The target was a single-stranded DNA-binding protein from Bacteroidales: MDRSFNRIELRGNAGQDARIMQVGDNTVARFSIATNETYKDRSGNLKEETTWHSVTAWSGKGMPDFSRICKGSCVYVLGRLRQNRYTAANGEERTFYEVLATRVKIEEPEMT

The starting design was a 76-residue helical minibinder: QSFIELIKEFVAAEDSKEVIKLAKELLEEAKKDGASKEDISAFYEAINFVMDSNPDPEFRATLSRVRDFAQQLLNQ

Predicted structure:
């Protein structure tokens, strides 16, 4: 019985236009989205934290035209956290994380 | 396994060692008579796409050499 979960759900704004490439009949897009969170620190002061998320999305059933993702676009993403590994020049193993999207929705501005 | 499917694996790979292995495999396949200029051009663009995601200088230098060979094949 498989009890593990790997699911990431994000809603935020694209930091720049999606980088898009055609591979055969498929399209792949890479973009970042910013999410903002407000919290109070130990002194009671309001702080804002912005987190940047790297997203990779492949075309497929239910996926939008990724060329519509422009800087500032409001984007909803459901996907999985993926670890990417590389060996730095000094031999050190390094990682970075991205979201591999299983759903992407480009949200329309209210009253459009 | 088709050339396009190898490109998809190359773009999707999560490990820089696997990326480099696939890039070299794709170059060897491109030297054979089984890859069209359209396919080799797609490989060239995929190399750029992958390089832009990884800042490591040695990784980028390796892929740049593969890209140069792909360009030579396109110029034939």
């Amino acid at each position: 019985m498989d009890r593990s979960f790997n699911r990431i759900e994000l809603r935020g704004n694209a930091g720049q236009d999606a980088r898009i490439m055609q591979v055969g009949d498929n399209t792949v897009a890479r973009f970042s989205i910013a999410t903002n969170e407000t919290y109070k620190d130990r002194s009671g002061n309001l702080k804002e934290e912005t987190t940047w998320h790297s997203v990779t999305a492949w075309s497929g059933k239910g996926m939008p035209d990724f060329s519509r993702i422009c800087k500032g676009s409001c984007v909803y993403v459901l996907g999985r956290l993926r670890q990417n590994r590389y060996t730095a020049a000094n031999g050190e193993e390094r990682t970075f994380y991205e979201v591999l999207a299983t759903r992407v929705k480009i949200e329309e501005p209210e009253m459009t | 396994q088709s050339f396009i499917e190898l490109i998809k694996e190359f773009v999707a790979a999560e490990d820089s060692k696997e990326v480099i292995k696939l890039a070299k495999e794709l170059l060897e396949e491109a030297k054979k008579d089984g890859a069209s200029k359209e396919d080799i051009s797609a490989f060239y663009e995929a190399i750029n796409f992958v390089m832009d995601s990884n800042p490591d200088p040695e990784f980028r230098a390796t892929l740049s050499r593969v890209r140069d060979f792909a360009q030579q094949l396109l110029n034939q």

The site lay mostly on the target's β-strands. Binder helices 1 and 3 covered a hydrophobic patch of target M21, V23, V28 and W58, bordered by R19 and R30, while the binder's loops reached the target stretch from R82 to A89. All structures and outcomes here were computed, so they are predictions of binding and not measurements. Each step mutated the baseline, the best design up to that point.

The run began with V11→Y. The valine, in binder helix 1, rested against target M21, V28 and W58 and made a backbone hydrogen bond to R30. The mutation was predicted to be severely damaging. No reliable binding mode emerged, probably because a large aromatic ring with a polar tip could not fit in the valine's space.

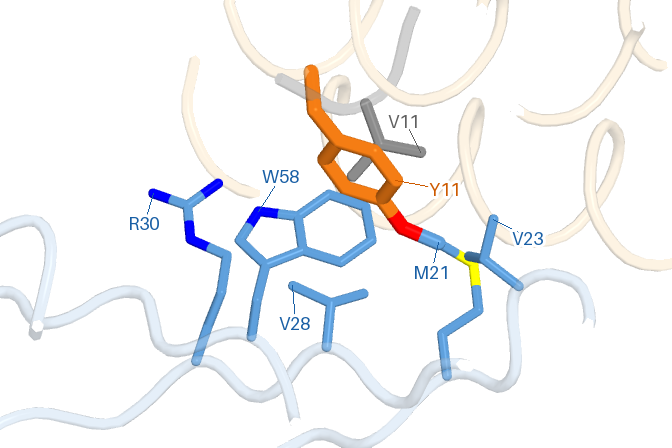
V11→Y near target M21, V28, R30 and W58, with the old side chain gray, the new one orange and target residues blue. Only one of the repeated predictions is pictured each time, with dashes for its possible hydrogen bonds; the text follows the consensus of the predictions, so the two can differ.

Step 2 tried A46→V in helix 3, where the alanine's methyl lay against target M21. This was predicted to be highly deleterious, and the complex could not be modelled with confidence. The helix may sit too close to M21 for a branched side chain.

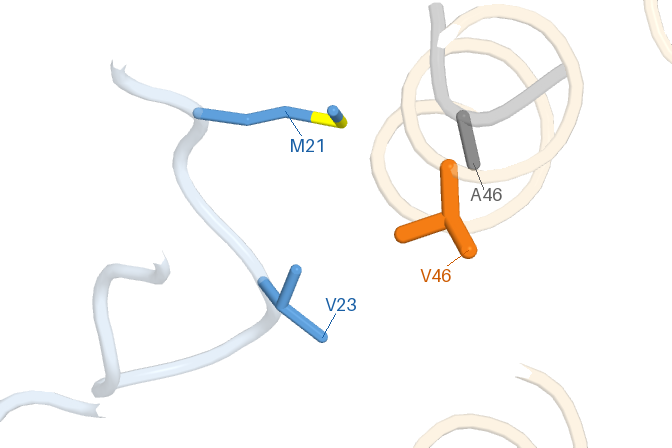
A46→V beside target M21 and V23.

Step 3 combined A12→I + A46→P + N54→D. Binder A12 grazed target W58, A46 lay on M21, and N54, in a loop, leaned on Y86. Together they were predicted to be very damaging, leaving no dependable pose. A proline within helix 3 was an obvious suspect, since it breaks helical hydrogen bonding, but the three effects could not be separated.

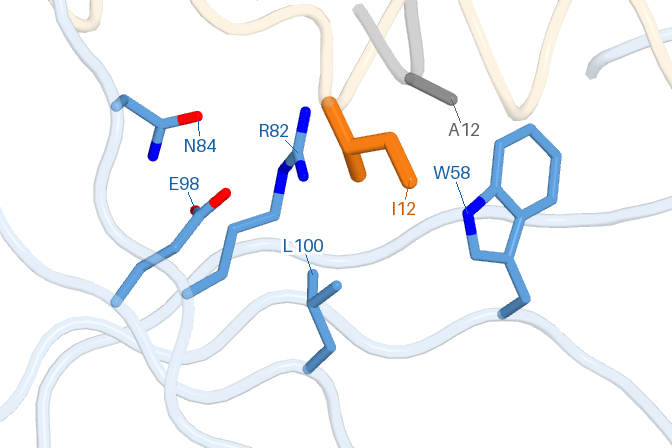
A12→I with target W58, R82 and L100.

In step 4 the mutations were S16→R + P55→V + D56→H. Binder S16 paired its backbone with target R85, touched Y86 and hydrogen-bonded to the T87 backbone. P55 brushed Y86, and D56 contacted Y86 and A88 and bonded to the backbone of A89. The set was predicted to be deleterious, and its placement was uncertain. Replacing two small polar residues and a rigid proline may have unsettled the fit around target Y86.

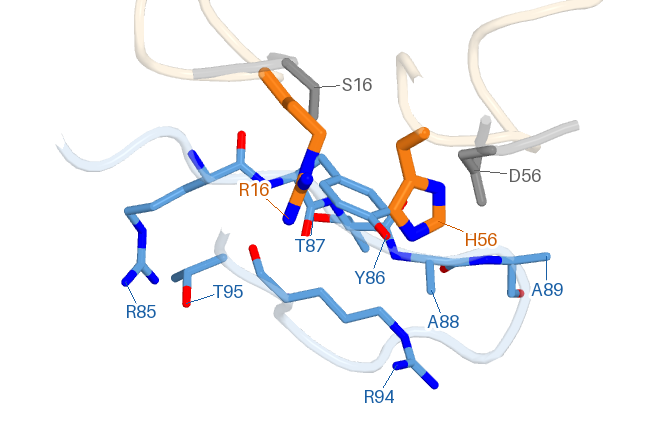
D56→H and S16→R, overlaid on the baseline's pose, along target R85 to A89.

Next came K8→E + F49→L + D56→S. Binder K8 lay against target V23 and hydrogen-bonded to N26, and D56 met Y86 to A89. F49, in helix 3, spread across target R19, M21, V28 and R30, with a backbone hydrogen bond to R19. The combination was predicted to be strongly damaging and gave no trustworthy complex. Losing the broad phenyl ring could have been costly, though so could the charge reversal or the loop change.

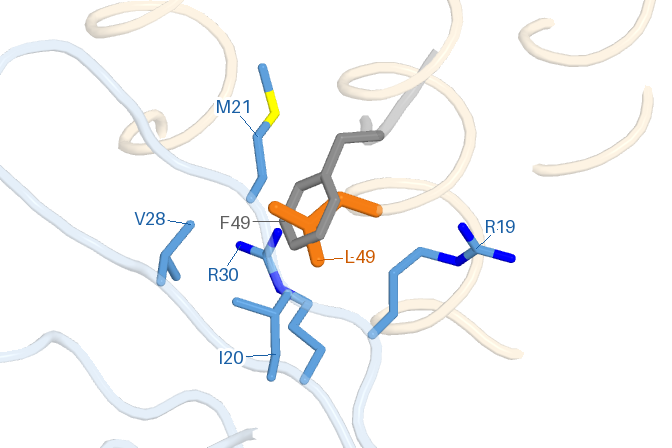
F49→L among target R19, M21, V28 and R30.

Step 6 made V50→Q, at a helix 3 valine that only skimmed target R30. The mutation was predicted to be sharply deleterious, with no convincing pose. So slight a contact did not explain this, although the valine may have supported the binder's own packing.

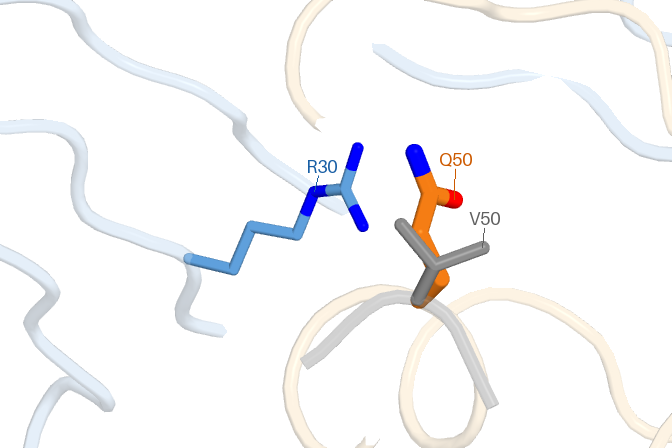
V50→Q next to target R30.

Step 7 tested V11→I, at the valine facing target M21, V28 and W58. It was predicted to be advantageous and became the baseline. Isoleucine kept those contacts and the backbone bond to R30, while binder S53 gained a hydrogen bond to target R19. One extra carbon probably filled the hydrophobic patch more snugly, where tyrosine had been too much.

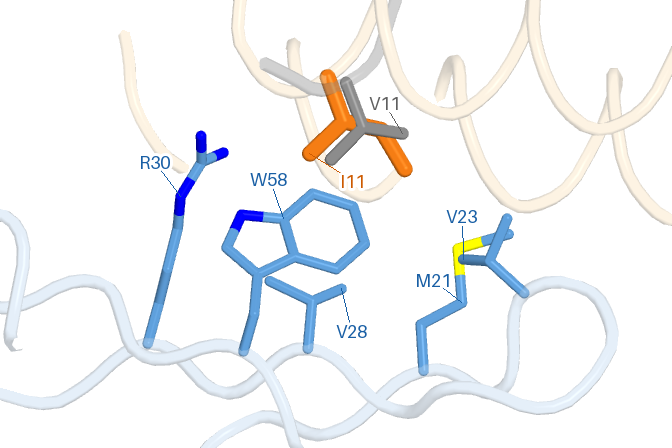
V11→I facing target M21, V28, R30 and W58.

Step 8 introduced A42→T in helix 3, where the alanine made only glancing contact with target M21. The change was predicted to be beneficial and was carried forward. Threonine lightly touched both M21 and Q22. A small polar group might suit this rim of the site, but the contacts were too faint to account for the gain.

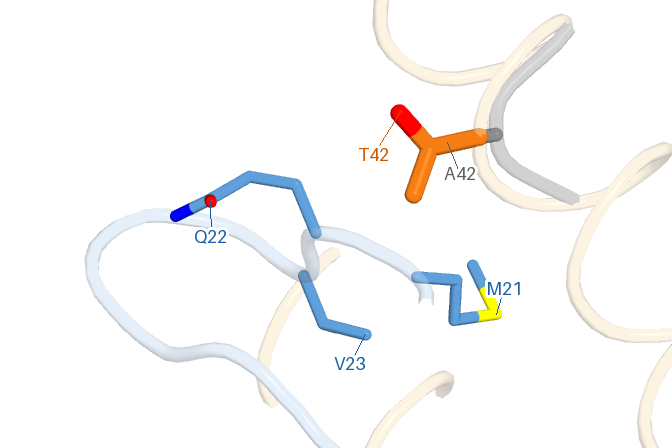
A42→T near target M21, Q22 and V23.

N54→L followed, replacing the loop asparagine that leaned on target Y86. It was predicted to be advantageous and joined the baseline. The leucine itself had no persistent contact with the target, but binder D15 now lay against target R85. The benefit was therefore likely indirect, perhaps through the way the binder's loops settled.

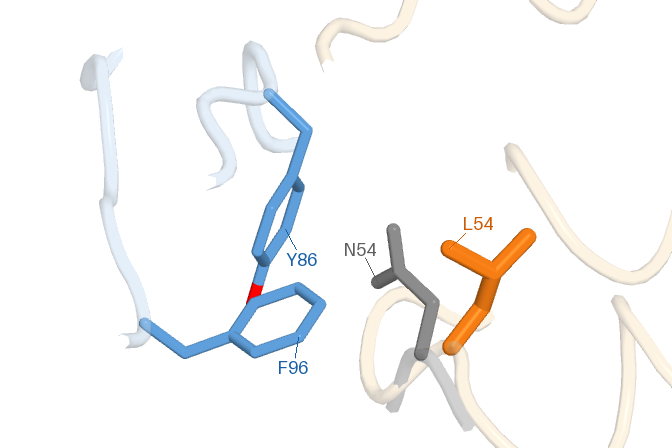
N54→L with target Y86 and F96.

Step 10 was F49→Y. In this baseline the phenylalanine covered target R19, I20, M21, V28 and R30. Adding one hydroxyl was predicted to be severely deleterious. The tyrosine kept most contacts and even added a hydrogen bond to the R19 backbone, but it lost I20, and binder F59 came away from target Y86. Accommodating the hydroxyl may have shifted the binder at a cost that the new bond could not repay.

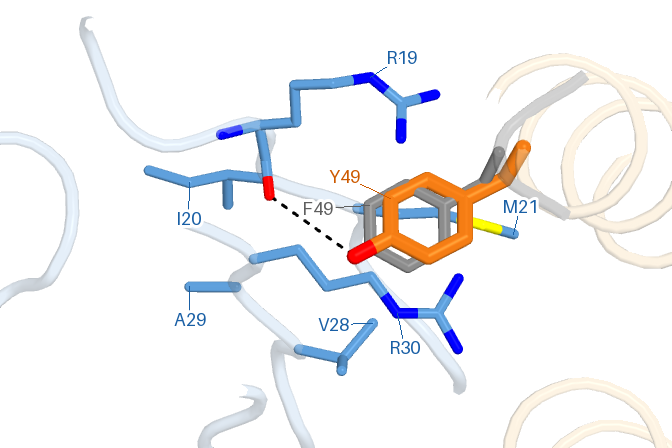
F49→Y against target R19, I20, M21, V28 and R30.

Step 11 reversed a charge with E45→K, at a helix 3 glutamate resting on target M21. This was predicted to be tolerated, with essentially no change, and the baseline stayed as it was. The lysine only just reached M21, which suggested that neither the charge nor close packing mattered much there.

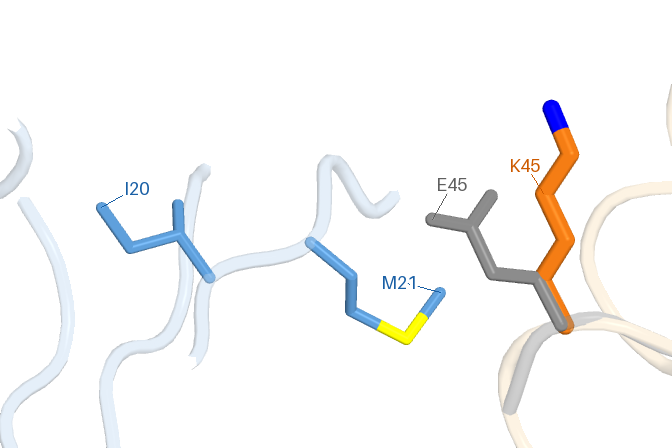
E45→K beside target I20 and M21.

In step 12, E14→V replaced a loop glutamate that lay against target R82, formed a salt bridge with it and paired its backbone with R85. The mutation was predicted to be neutral and was not kept. Valine lost the R82 contacts but preserved the backbone hydrogen bond. The salt bridge apparently contributed little, as is common for ion pairs that must compete with water.

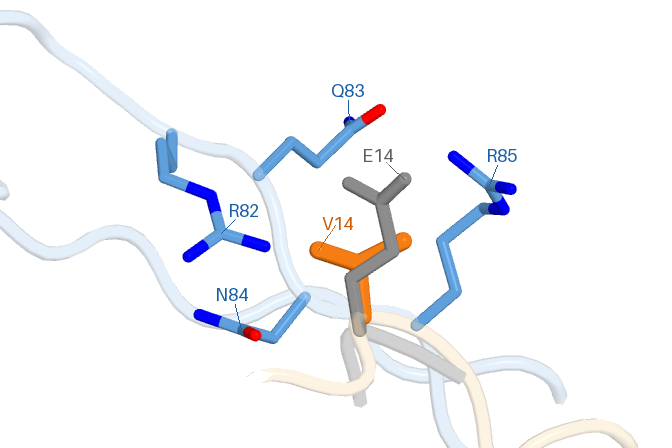
E14→V near target R82, N84 and R85.

Step 13 brought together I7→K + F49→M + F59→V. Binder I7 sat on target V23, F49 spanned the area from R19 to R30, and F59, in helix 4, touched Y86. The trio was predicted to be highly damaging, and no well-defined complex resulted. Burying a charge and giving up two aromatic rings were both plausible causes, with no way to apportion them.

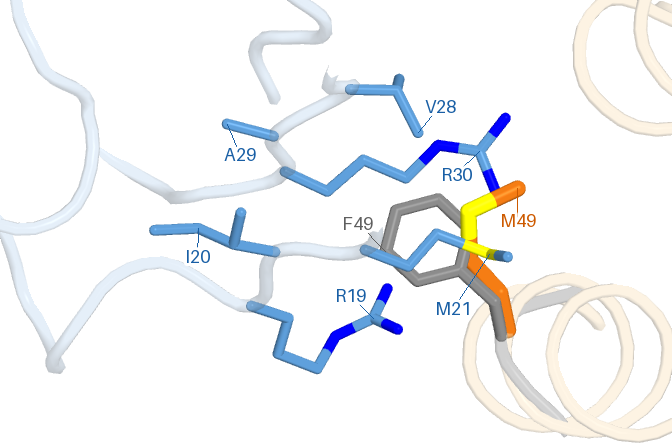
F49→M, superposed on the baseline's pose, with target R19, M21, V28 and R30.

Step 14 applied I11→A + A13→G + P55→I. Binder I11 was now seated on target V28 and W58, A13 grazed R82 and N84, and P55 had no lasting target contact. These were predicted to be strongly deleterious, and the binder could not be placed reliably. Alanine would presumably leave a gap over the hydrophobic patch, while the other two mutations may have loosened the loops.

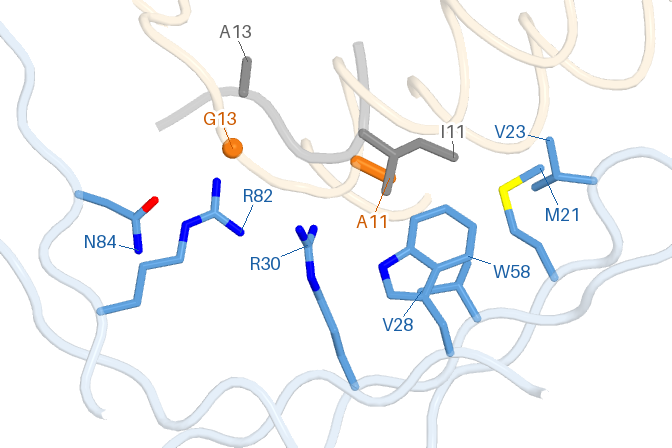
I11→A and A13→G, overlaid on the baseline's pose, with target V28, W58, R82 and N84.

Step 15 took A13→S alone, at the loop alanine that brushed target R82 and N84. It was predicted to be damaging. Serine made the same faint contacts, yet binder D15 lost target R85 and binder F59 lost Y86. The hydroxyl may have altered the loop's preferred shape and disturbed contacts farther along.

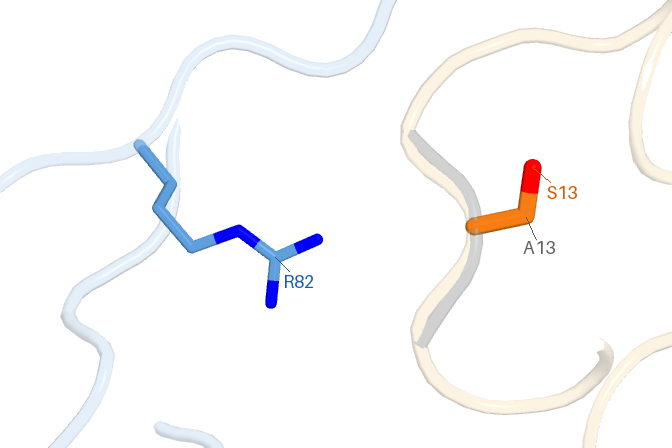
A13→S beside target R82.

Step 16 comprised A12→M + E14→G + D52→A. By then binder A12 made a backbone hydrogen bond to target R82, and E14 still held R82 and R85. D52, which had begun with a salt bridge to target R19, simply rested against it. The combination was predicted to be beneficial, and all three mutations entered the baseline.

Methionine kept the R82 backbone bond and reached onto target T56, W58 and L100. Glycine retained the backbone pairing with R85, and alanine still touched R19. The long, flexible methionine extending the hydrophobic contact was an attractive explanation, but it was never tested alone, and the glycine or the removal of two acidic groups could have contributed.

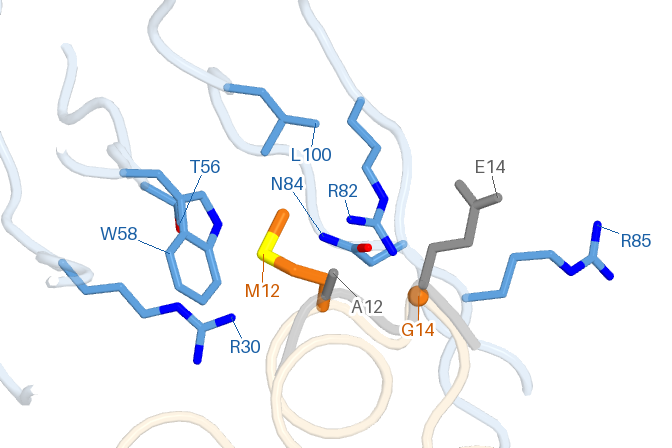
E14→G and A12→M with target T56, W58, R82, R85 and L100.

Step 17 tried I4→L + I11→D + G14→L. Binder I4 contacted target V23 and G24, I11 lay on V28 and W58, and G14 paired with the R85 backbone. The result was predicted to be severely damaging, with no credible binding mode. A carboxylate pressed into the hydrophobic patch seemed the likeliest cause, although neither leucine could be cleared.

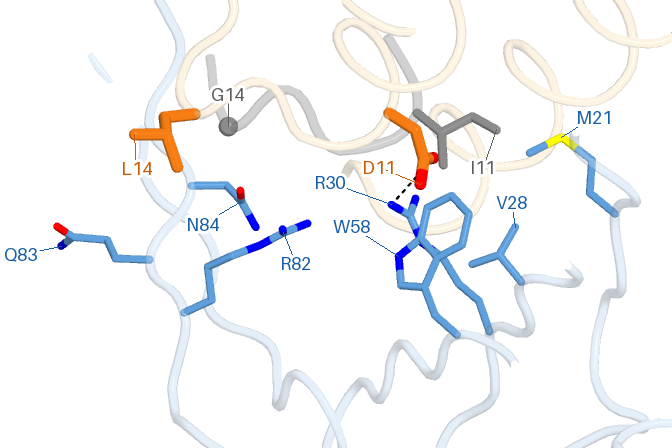
I11→D and G14→L with target V28, W58, R82 and N84.

In step 18, S53→D changed the helix 3 serine that hydrogen-bonded to target R19 and R30. It was predicted to be neutral, so the serine stayed. Aspartate formed salt bridges with both arginines, but the cost of stripping water from the charges may have offset any stronger attraction.

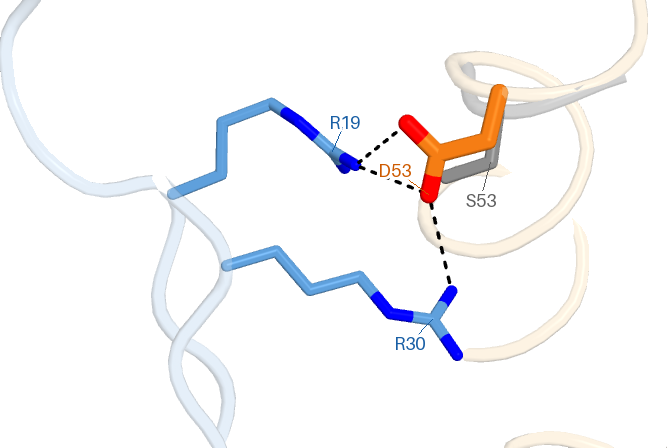
S53→D with target R19 and R30.

Step 19 made S64→I in helix 4, where the serine had no regular contact with the target. The mutation was predicted to be tolerated, bringing no real gain, and was not adopted. Isoleucine likewise stayed clear of the interface.

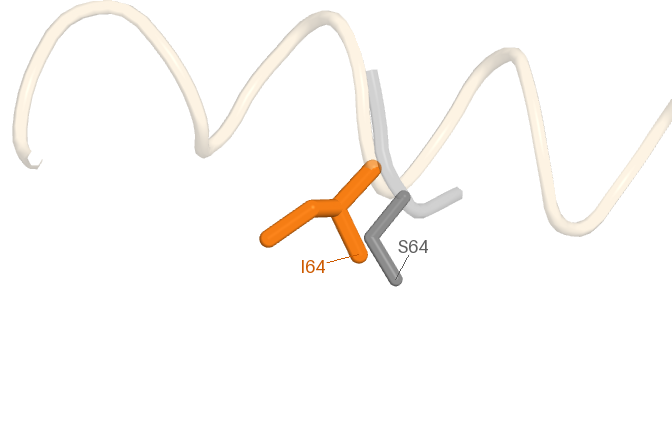
S64→I, with no target residue close enough to be drawn.

The best design overall was the baseline from step 16, carrying V11→I + A12→M + E14→G + A42→T + D52→A + N54→L. Its interface was modelled with confidence, and its predicted binding was far better than that of the starting design.

Its sequence was: QSFIELIKEFIMAGDSKEVIKLAKELLEEAKKDGASKEDISTFYEAINFVMASLPDPEFRATLSRVRDFAQQLLNQ

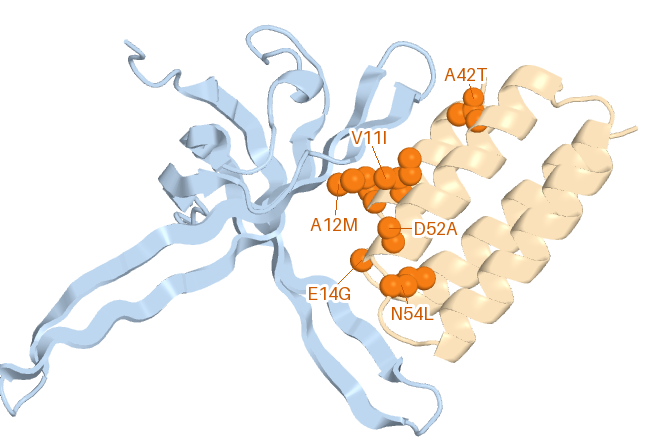
The final complex, with the target pale blue, the binder pale orange and the side chains that differ from the start as orange spheres.

For this target, the predictions favored closely fitted nonpolar side chains over M21, V23, V28 and W58. Binder position 11 did best with isoleucine, position 49 with phenylalanine and position 46 with alanine. I4, I7 and K8 covered target V23, and methionine at binder position 12, supported only as part of a combination, extended the contact toward target T56 and L100. Tyrosine at 11 or 49 and valine at 46 were strongly disfavored, as were the combinations that made position 11 small or charged.

Around that core, the favored design held target R30, R82 and R85 through the backbone of binder residues 11, 12, 14 and 16, and met R19 and R30 with a small polar residue at 53. Salt bridges to the target's arginines offered no evident advantage, and binder positions 14, 45 and 64 allowed some freedom. The predictions also preferred threonine at binder position 42 and leucine at 54, and argued against the polar replacements tried at A13 and V50, even though all four made little direct contact with the target.